The target is a bacterial HTH cro/C1-type domain-containing protein.

Target sequence: MTENIEVYPSCGNVFEDLGLPDSDELLVKAKLADQISDIISKRKMTQAEAASLLGVDQPKVSALVRGKLSGFSIERLFRFLNLLGSSIEIRIISDAQSDNNAKTQVVSA

Starting minibinder sequence: SKMQEEMIIMLETGLVRIILAIENLVALGPKHKEAQREVEQALKNFENAAAEFARALRGNPQFERAKELYREFKKLYEEVIAQ

The predicted pose of the binder on its target:
Amino acid sequence: MTENIEVYPSCGNVFEDLGLPDSDELLVKAKLADQISDIISKRKMTQAEAASLLGVDQPKVSALVRGKLSGFSIERLFRFLNLLGSSIEIRIISDAQSDNNAKTQVVSA
Amino acid sequence: SKMQEEMIIMLETGLVRIILAIENLVALGPKHKEAQREVEQALKNFENAAAEFARALRGNPQFERAKELYREFKKLYEEVIAQ
Repeated sequence: MTENIEVYPSCGNVFEDLGLPDSDELLVKAKLADQISDIISKRKMTQAEAASLLGVDQPKVSALVRGKLSGFSIERLFRFLNLLGSSIEIRIISDAQSDNNAKTQVVSA
Repeated sequence: SKMQEEMIIMLETGLVRIILAIENLVALGPKHKEAQREVEQALKNFENAAAEFARALRGNPQFERAKELYREFKKLYEEVIAQ
């Protein structure tokens, strides 16, 4: 469902629209994987160089970049971001006005 | 099947990357050239993956839905840059 709040719509969770299980977790993983891929690309690292830095083999890096998310935990993706020089801040927000919309979000600063 | 499910997850990740790139373009301004190129690359990456998986996902309703979302996101991008 698209929201009309600004000049651009919110498209929600595309994993949910396709009916896959664990869609909220997959969305978090996809956003973390996107950040990891963006850093690797902007530093112009080869997949071999990224594999060495992240402590995994090259096929694992290829899987991450291609979006094979089921083989990665969120904790592991956090550690990859730390190794690439990103800090992770976790904010727990209480919303007294809504009991039904709690969710996990990834926000880049 | 398990193989099809992994392909669908890969396509969905591509859709997430497209919408994130569009959101970045909107935040920087719809005429921002580097952000436009990033959206276009994300769209192309989805097209390539969809073409690669097309035979294996033939008849899969999740594949058809993913392609519909791709078309909606591409239309959104075209509207954003037309401003």

All structures and effects here come from a model's prediction and appraisal of the interface, not from measurement.

## Mutant 1: Leu15

Problem: In the binder's first helix, Leu15 grazes target Val14. What happens on changing leucine 15 to phenylalanine?

Solution: Predicted binding is reduced, so the starting design remains the template. The mutant cannot be placed reliably on the target, perhaps because the ring is too bulky.

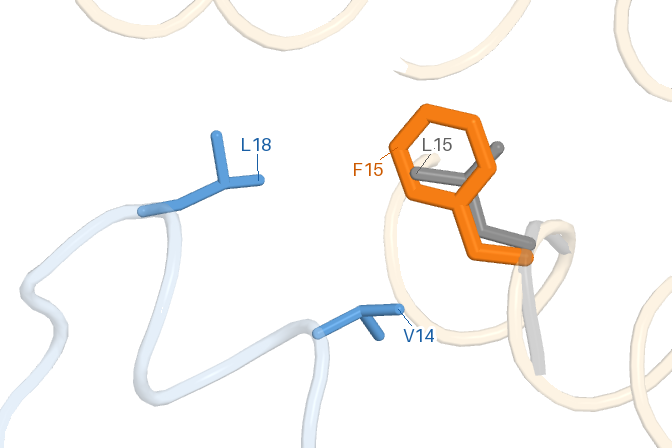
Leucine 15 to phenylalanine, with the old side chain in gray, the new one in orange, and target Val14 and Leu18 in blue. Here and below, any dashes link polar atoms that lie close in one sampled model; the text counts only contacts that most of the models share.

## Mutant 2: Glu38

Problem: Glu38, in the binder's second helix, brushes target Lys42. Does swapping glutamate 38 to glutamine matter?

Solution: Predicted binding is essentially unchanged, and the template stays. Glutamine makes no lasting target contact, suggesting that the brush with lysine contributes little.

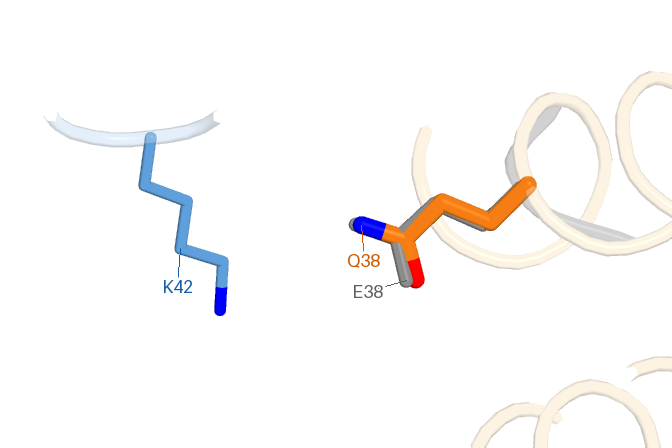
Glutamate 38 to glutamine, shown with target Lys42.

## Mutant 3: Val16

Problem: Val16, in the binder's first helix, rests against target Leu27 and Ala30. How does valine 16 to leucine fare?

Solution: It underperforms in silico and is dropped. No dependable bound arrangement emerges, but the site may lack room for a longer side chain.

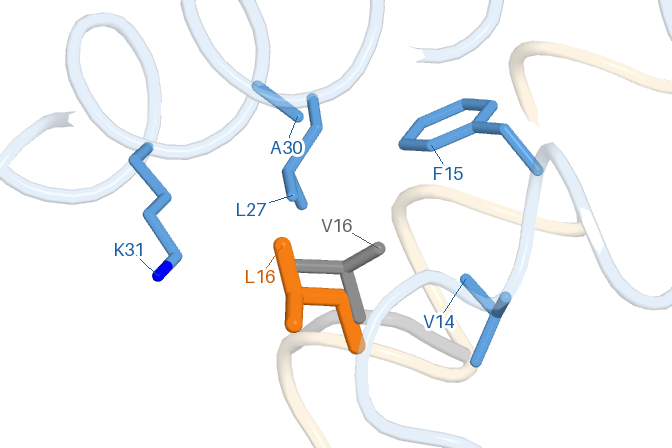
Valine 16 to leucine among target Val14, Phe15, Leu27 and Ala30.

## Mutant 4: Glu12

Problem: The binder's first helix sets Glu12 against target Phe15 and Leu18. What follows from glutamate 12 to histidine?

Solution: Predicted binding is greatly improved, and this mutant becomes the template. His12 keeps both contacts and adds target Val14. Burying a carboxylate among hydrophobic side chains costs it its hydration, so removing the charge probably helps.

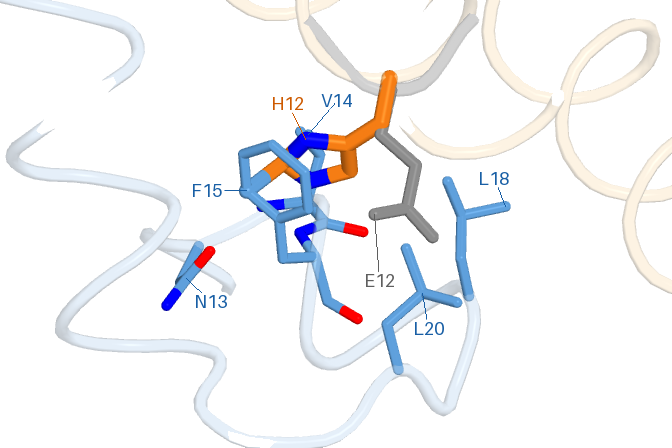
Glutamate 12 to histidine beside target Val14, Phe15 and Leu18.

## Mutant 5: Glu72

Problem: Glu72, in the binder's third helix, has no persistent target contact. What does glutamate 72 to leucine do?

Solution: The mutant is predicted to bind more weakly and is set aside. Leucine does not engage the target either, so the contacts leave this unexplained.

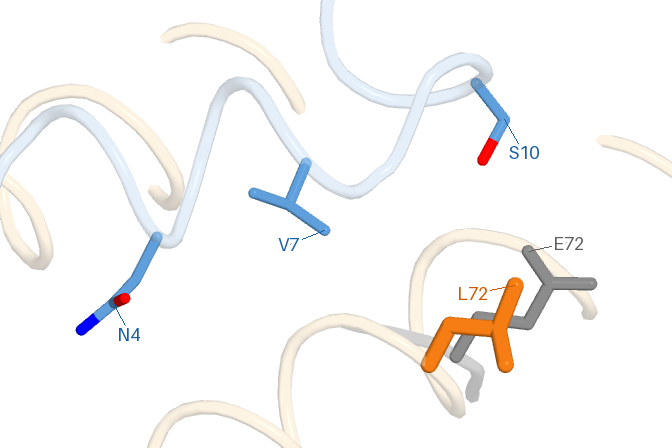
Glutamate 72 to leucine, shown with target Asn4, Val7 and Ser10.

## Mutant 6: Glu72 again

Problem: At that same unengaged binder position, what about glutamate 72 to aspartate?

Solution: The swap is predicted to be tolerated, and the template stands. Asp72 also stays clear of the target. Elsewhere, binder Ile19 and Phe73 reach target Cys11, and binder Val26 meets target Tyr8, without net benefit. Retaining a charged, polar residue may be what distinguishes this swap from leucine.

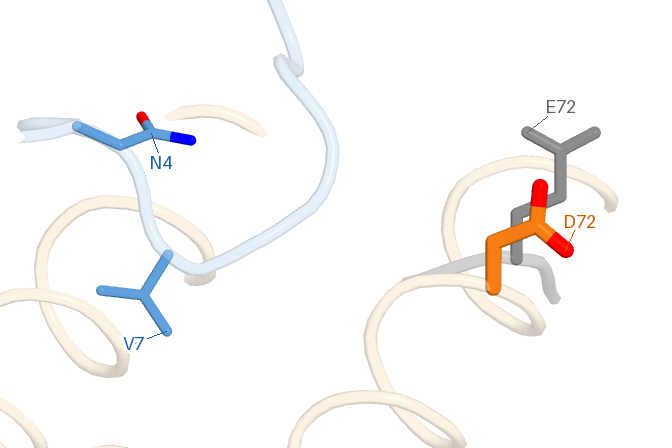
Glutamate 72 to aspartate, shown with target Asn4 and Val7.

## Mutant 7: Arg17

Problem: From the binder's first helix, Arg17 forms a salt bridge with target Asp34 and hydrogen bonds to target Ser37 and the Val65 backbone. What comes of arginine 17 to aspartate?

Solution: The swap is computed to be highly unfavorable and is discarded. Asp17 lies close to target Asp34, and the binder shifts, bringing its Ile19 against target Cys11. Repulsion in place of attraction is the likely cause.

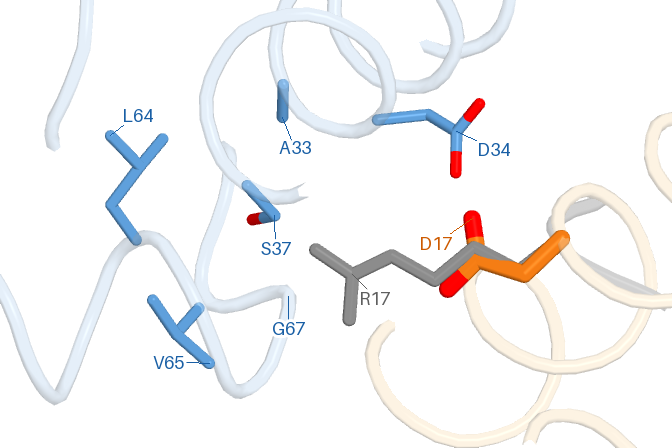
Arginine 17 to aspartate near target Asp34, Ser37 and Val65.

## Mutant 8: Leu69

Problem: The binder's Leu69, in the third helix, only skims target Asp17. What is the effect of leucine 69 to valine?

Solution: Predicted binding is sharply reduced, so leucine stays. Val69 has no stable target contact. Binder His12 trades target Val14 for Leu20, while binder Ile19 and Leu76 meet target Pro9. Leucine may help seat the helices, a job for which the shorter, branched valine is less suited.

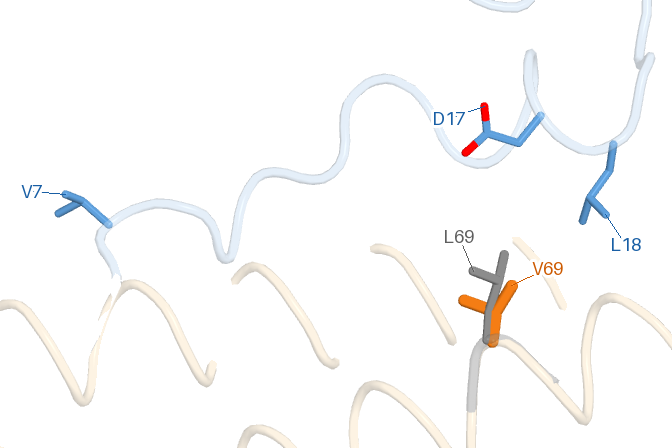
Leucine 69 to valine, shown with target Val7, Asp17 and Leu18.

## Mutant 9: Met10

Problem: Met10, in the binder's first helix, lies along target Arg66, Gly67 and Lys68. How does methionine 10 to tryptophan compare?

Solution: It is predicted to bind far more weakly and is not kept. Trp10 touches the same residues and even hydrogen bonds to the target's Arg66 backbone, so the contacts alone do not explain the loss. A rigid ring may follow this surface less comfortably than flexible methionine.

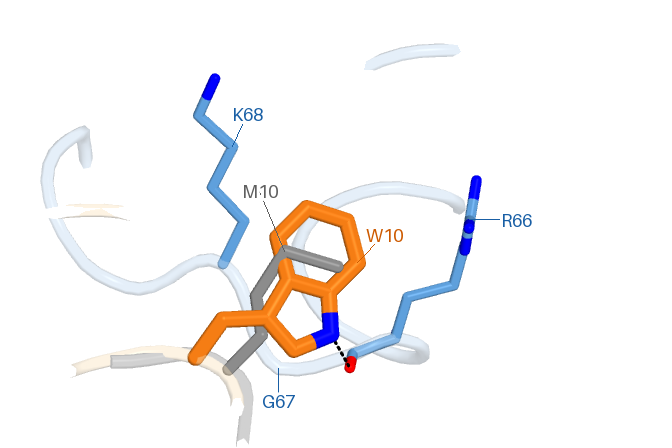
Methionine 10 to tryptophan beside target Arg66, Gly67 and Lys68.

## Mutant 10: Ile9

Problem: Ile9, in the binder's first helix, nestles against target Leu20 and Leu69. What happens with isoleucine 9 to tyrosine?

Solution: The swap is predicted to be severely damaging, and isoleucine stays. The mutant's placement is uncertain, but a large ring with a polar tip plausibly fits poorly between these leucines.

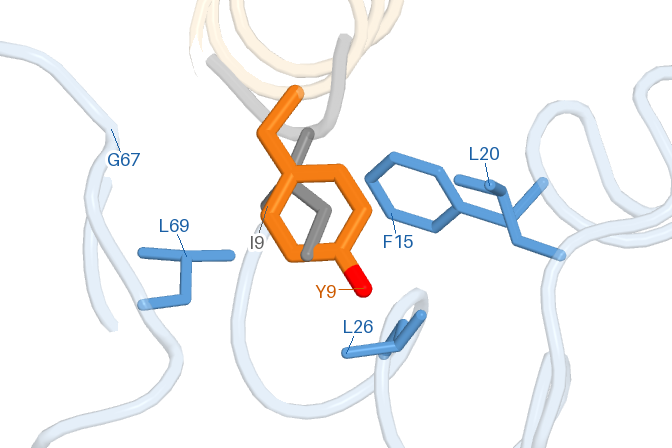
Isoleucine 9 to tyrosine among target Leu20, Leu26 and Leu69.

## Mutant 11: Arg17 again

Problem: Binder Arg17 still engages target Asp34, Ser37 and Val65. What does arginine 17 to isoleucine bring?

Solution: Predicted binding is reduced, and the template holds. Ile17 touches target Asp34 without arginine's polar bonds, and binder Ile9 loses target Leu69. The penalty is milder than with aspartate, consistent with losing an attraction without adding a repulsion.

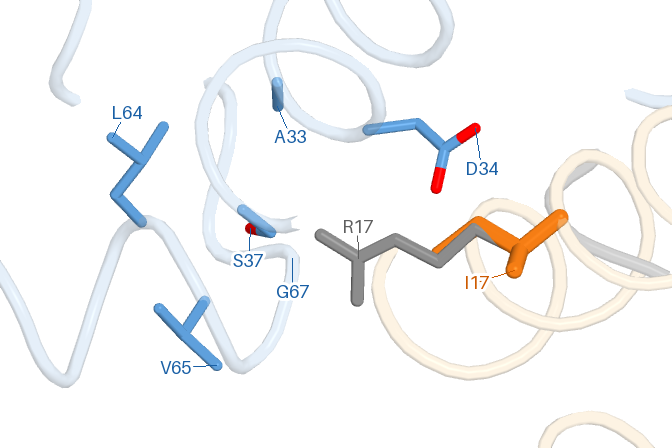
Arginine 17 to isoleucine near target Asp34, Ser37 and Val65.

## Mutant 12: Ala66

Problem: Ala66, in the binder's third helix, makes no regular contact with the target. How does alanine 66 to methionine turn out?

Solution: It underperforms badly in silico and is dropped. Met66 and binder Leu69 both reach target Leu18. However, binder Ile9 loses target Leu69, and binder His12 leaves target Val14 for Leu20 and Leu26. The added bulk seems to disturb the seating of the first helix.

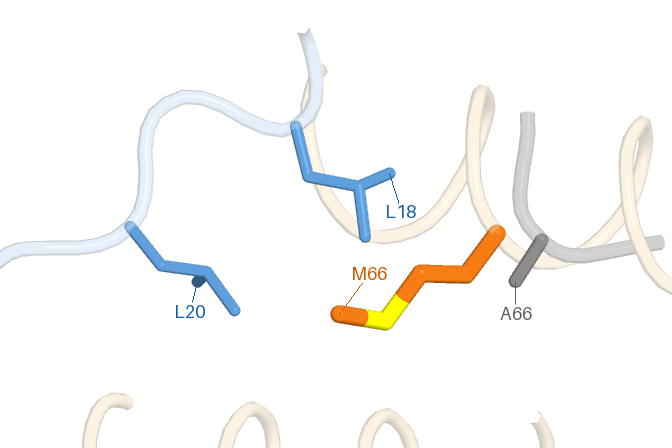
Alanine 66 to methionine, shown with target Leu18 and Leu20.

## Mutant 13: Met10 again

Problem: With binder Met10 lying along target Arg66, Gly67 and Lys68, what about methionine 10 to tyrosine?

Solution: Predicted binding is greatly reduced, so methionine remains. The model finds no convincing way to seat this mutant. Together with tryptophan, it suggests that aromatic rings suit this spot poorly.

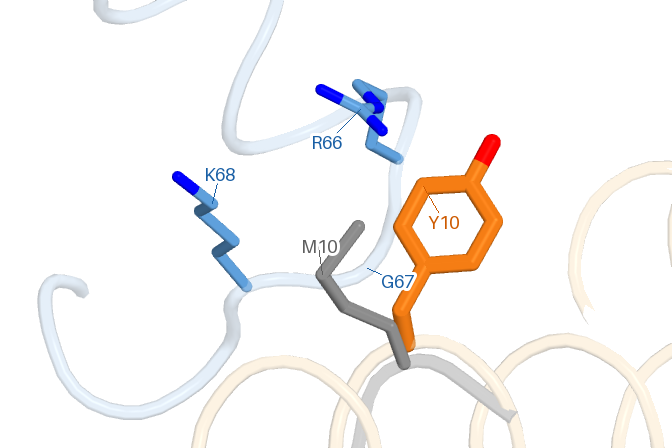
Methionine 10 to tyrosine, overlaid on the template's pose, with target Arg66, Gly67 and Lys68.

## Mutant 14: Glu79

Problem: Glu79, late in the binder's third helix, has no consistent partner on the target. Does glutamate 79 to glutamine change anything?

Solution: The swap is computed to be about neutral and is not carried forward. Gln79 finds no partner either, so this charge probably matters little to the interface.

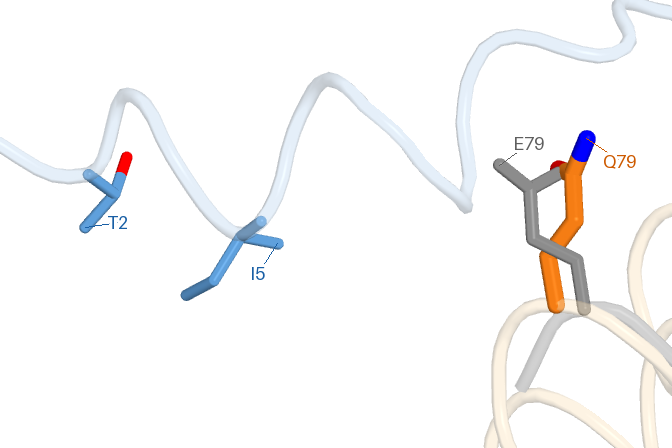
Glutamate 79 to glutamine, shown with target Thr2 and Ile5.

## Mutant 15: Thr13

Problem: Thr13, in the binder's first helix, touches target Ala30 and Gly67. What results from threonine 13 to tyrosine?

Solution: The mutant is predicted to bind more tightly and becomes the template, carrying His12 with it. Tyr13 keeps both contacts, extends to target Ala33, Asp34, Arg66 and Leu69, and hydrogen bonds to the backbone of Ala33 and Asp34.

The binder shifts as well. Its Arg17 gives up hydrogen bonds to target Ser37 and Val65 but gains a salt bridge with target Asp38, while binder Glu38 no longer sits near that like charge. Broader packing and better charge pairing may both contribute.

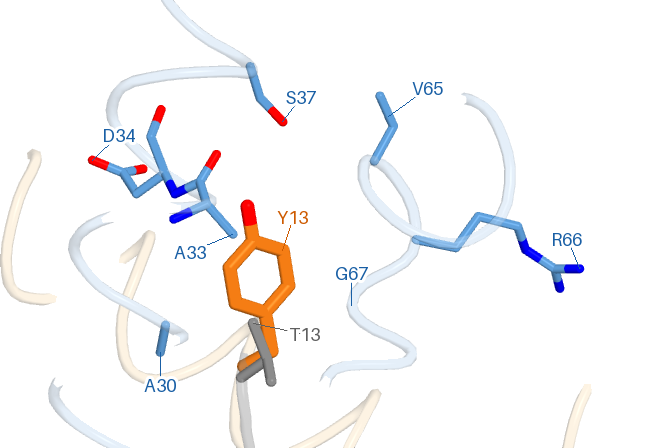
Threonine 13 to tyrosine among target Ala30, Ala33, Asp34, Arg66 and Gly67.

## Mutant 16: Leu20

Problem: The binder's Leu20, in the first helix, leans on target Lys31 and Asp34. How does leucine 20 to arginine perform?

Solution: Predicted binding is about the same, so leucine stays. Arg20 forms salt bridges with target Asp34 and Asp38, and binder Tyr13 gains a hydrogen bond to target Ser37. Yet Tyr13 loses target Leu69 and its bond to the Asp34 backbone, binder Val16 loses target Leu27, and binder Glu38 again nears target Asp38. The gains and losses appear to cancel.

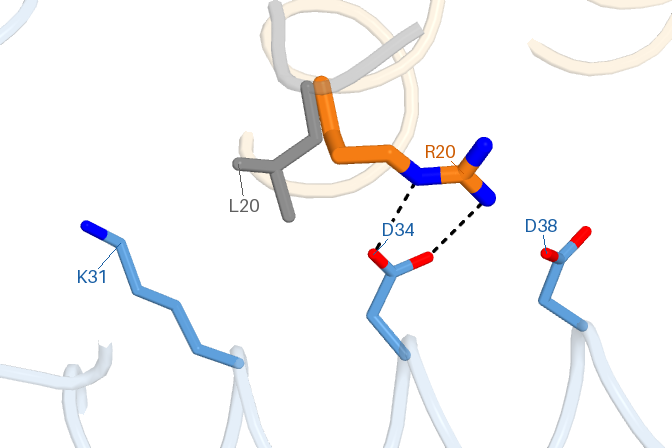
Leucine 20 to arginine beside target Lys31, Asp34 and Asp38.

## Mutant 17: Glu6

Problem: Early in the binder's first helix, Glu6 lies against target Lys68. What does glutamate 6 to glutamine do?

Solution: The swap is predicted to be tolerated, leaving the template as it is. Gln6 maintains the contact, which suggests that the charge is dispensable.

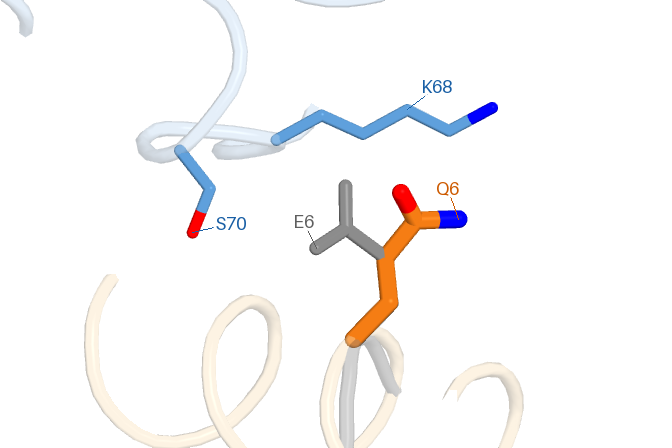
Glutamate 6 to glutamine near target Lys68 and Ser70.

## Mutant 18: Ile9 again

Problem: Binder Ile9 now touches target Leu20, Leu26 and Leu69. What follows from isoleucine 9 to valine?

Solution: Predicted binding is effectively unchanged, and isoleucine is retained. Val9 keeps only target Leu69. The site seems to accept a smaller aliphatic residue more readily than a large ring, although tyrosine was tested on an earlier template.

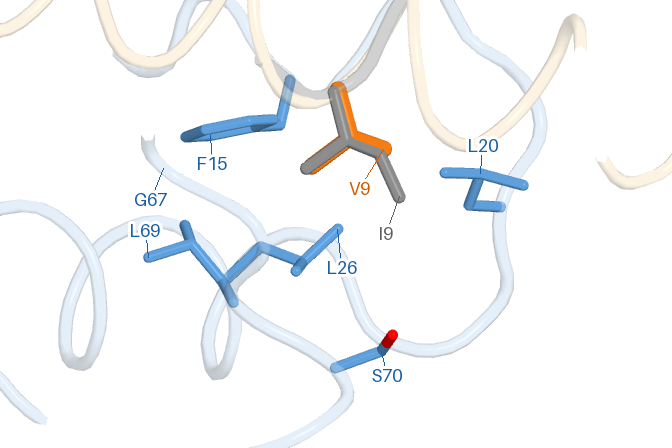
Isoleucine 9 to valine among target Leu20, Leu26 and Leu69.

## Mutant 19: His12

Problem: Binder His12 sits against target Val14, Phe15 and Leu18. What happens on changing histidine 12 to glycine?

Solution: The mutant outperforms the template in silico and replaces it. Gly12 makes only faint contact with those residues, but binder Ile8 now reaches target Leu20, binder Leu15 meets target Val14, and binder Tyr13 hydrogen bonds to target Ser37. Binder Gln62 loses its packing against target Leu18.

Removing the side chain may let its neighbors settle closer. Since histidine beats glutamate and glycine beats histidine, the earlier gain probably owes more to the lost charge than to the ring.

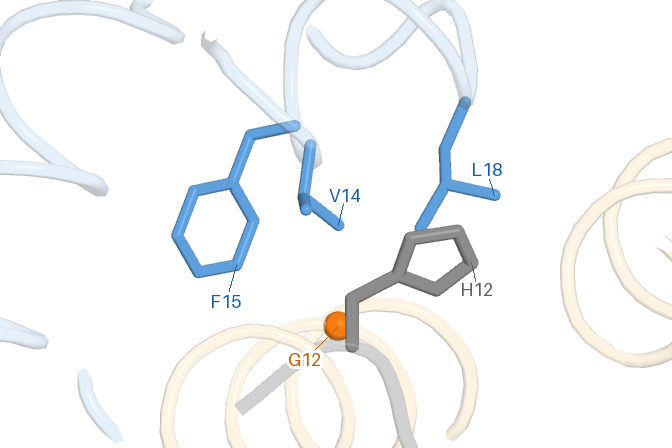
Histidine 12 to glycine beside target Val14, Phe15 and Leu18.

## What this target wants

The best design is mutant 19, which combines glutamate 12 to glycine with threonine 13 to tyrosine. It is predicted to bind far more tightly than the start, and its interface is modelled with confidence.

Final sequence: SKMQEEMIIMLGYGLVRIILAIENLVALGPKHKEAQREVEQALKNFENAAAEFARALRGNPQFERAKELYREFKKLYEEVIAQ

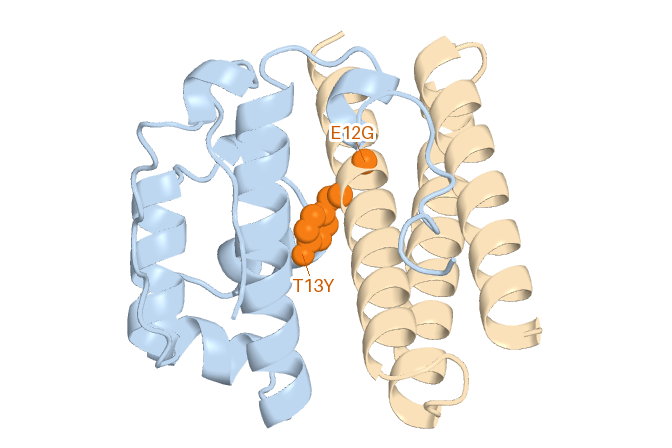
The whole final complex, with the target in pale blue, the binder in pale orange, and the changed binder positions 12 and 13 as orange spheres.

The binder's first helix carries most of the interface. At position 12, facing the target's hydrophobic Val14, Phe15 and Leu18, the predictions favor an uncharged residue, with glycine best when Tyr13 is present. At position 13 they favor tyrosine, which offers both broad packing and hydrogen bonds around target Ala30, Ala33 and Asp34. At position 17 they favor arginine, whose positive charge complements target Asp34 and Asp38.

Around these, the predictions favor nonaromatic hydrophobic binder residues of a fitting size: isoleucine or valine at 9, methionine at 10, leucine at 15 and valine at 16. In the third helix they prefer a small alanine at 66 and a full-length leucine at 69. Binder positions 6, 38 and 79 tolerate glutamine, and position 20 accepts leucine or arginine.

The binder swaps predicted to be worth avoiding are aromatic rings at 9, 10 and 15, extra bulk at 16 and 66, negative charge at 12 and 17, isoleucine at 17, valine at 69 and leucine at 72.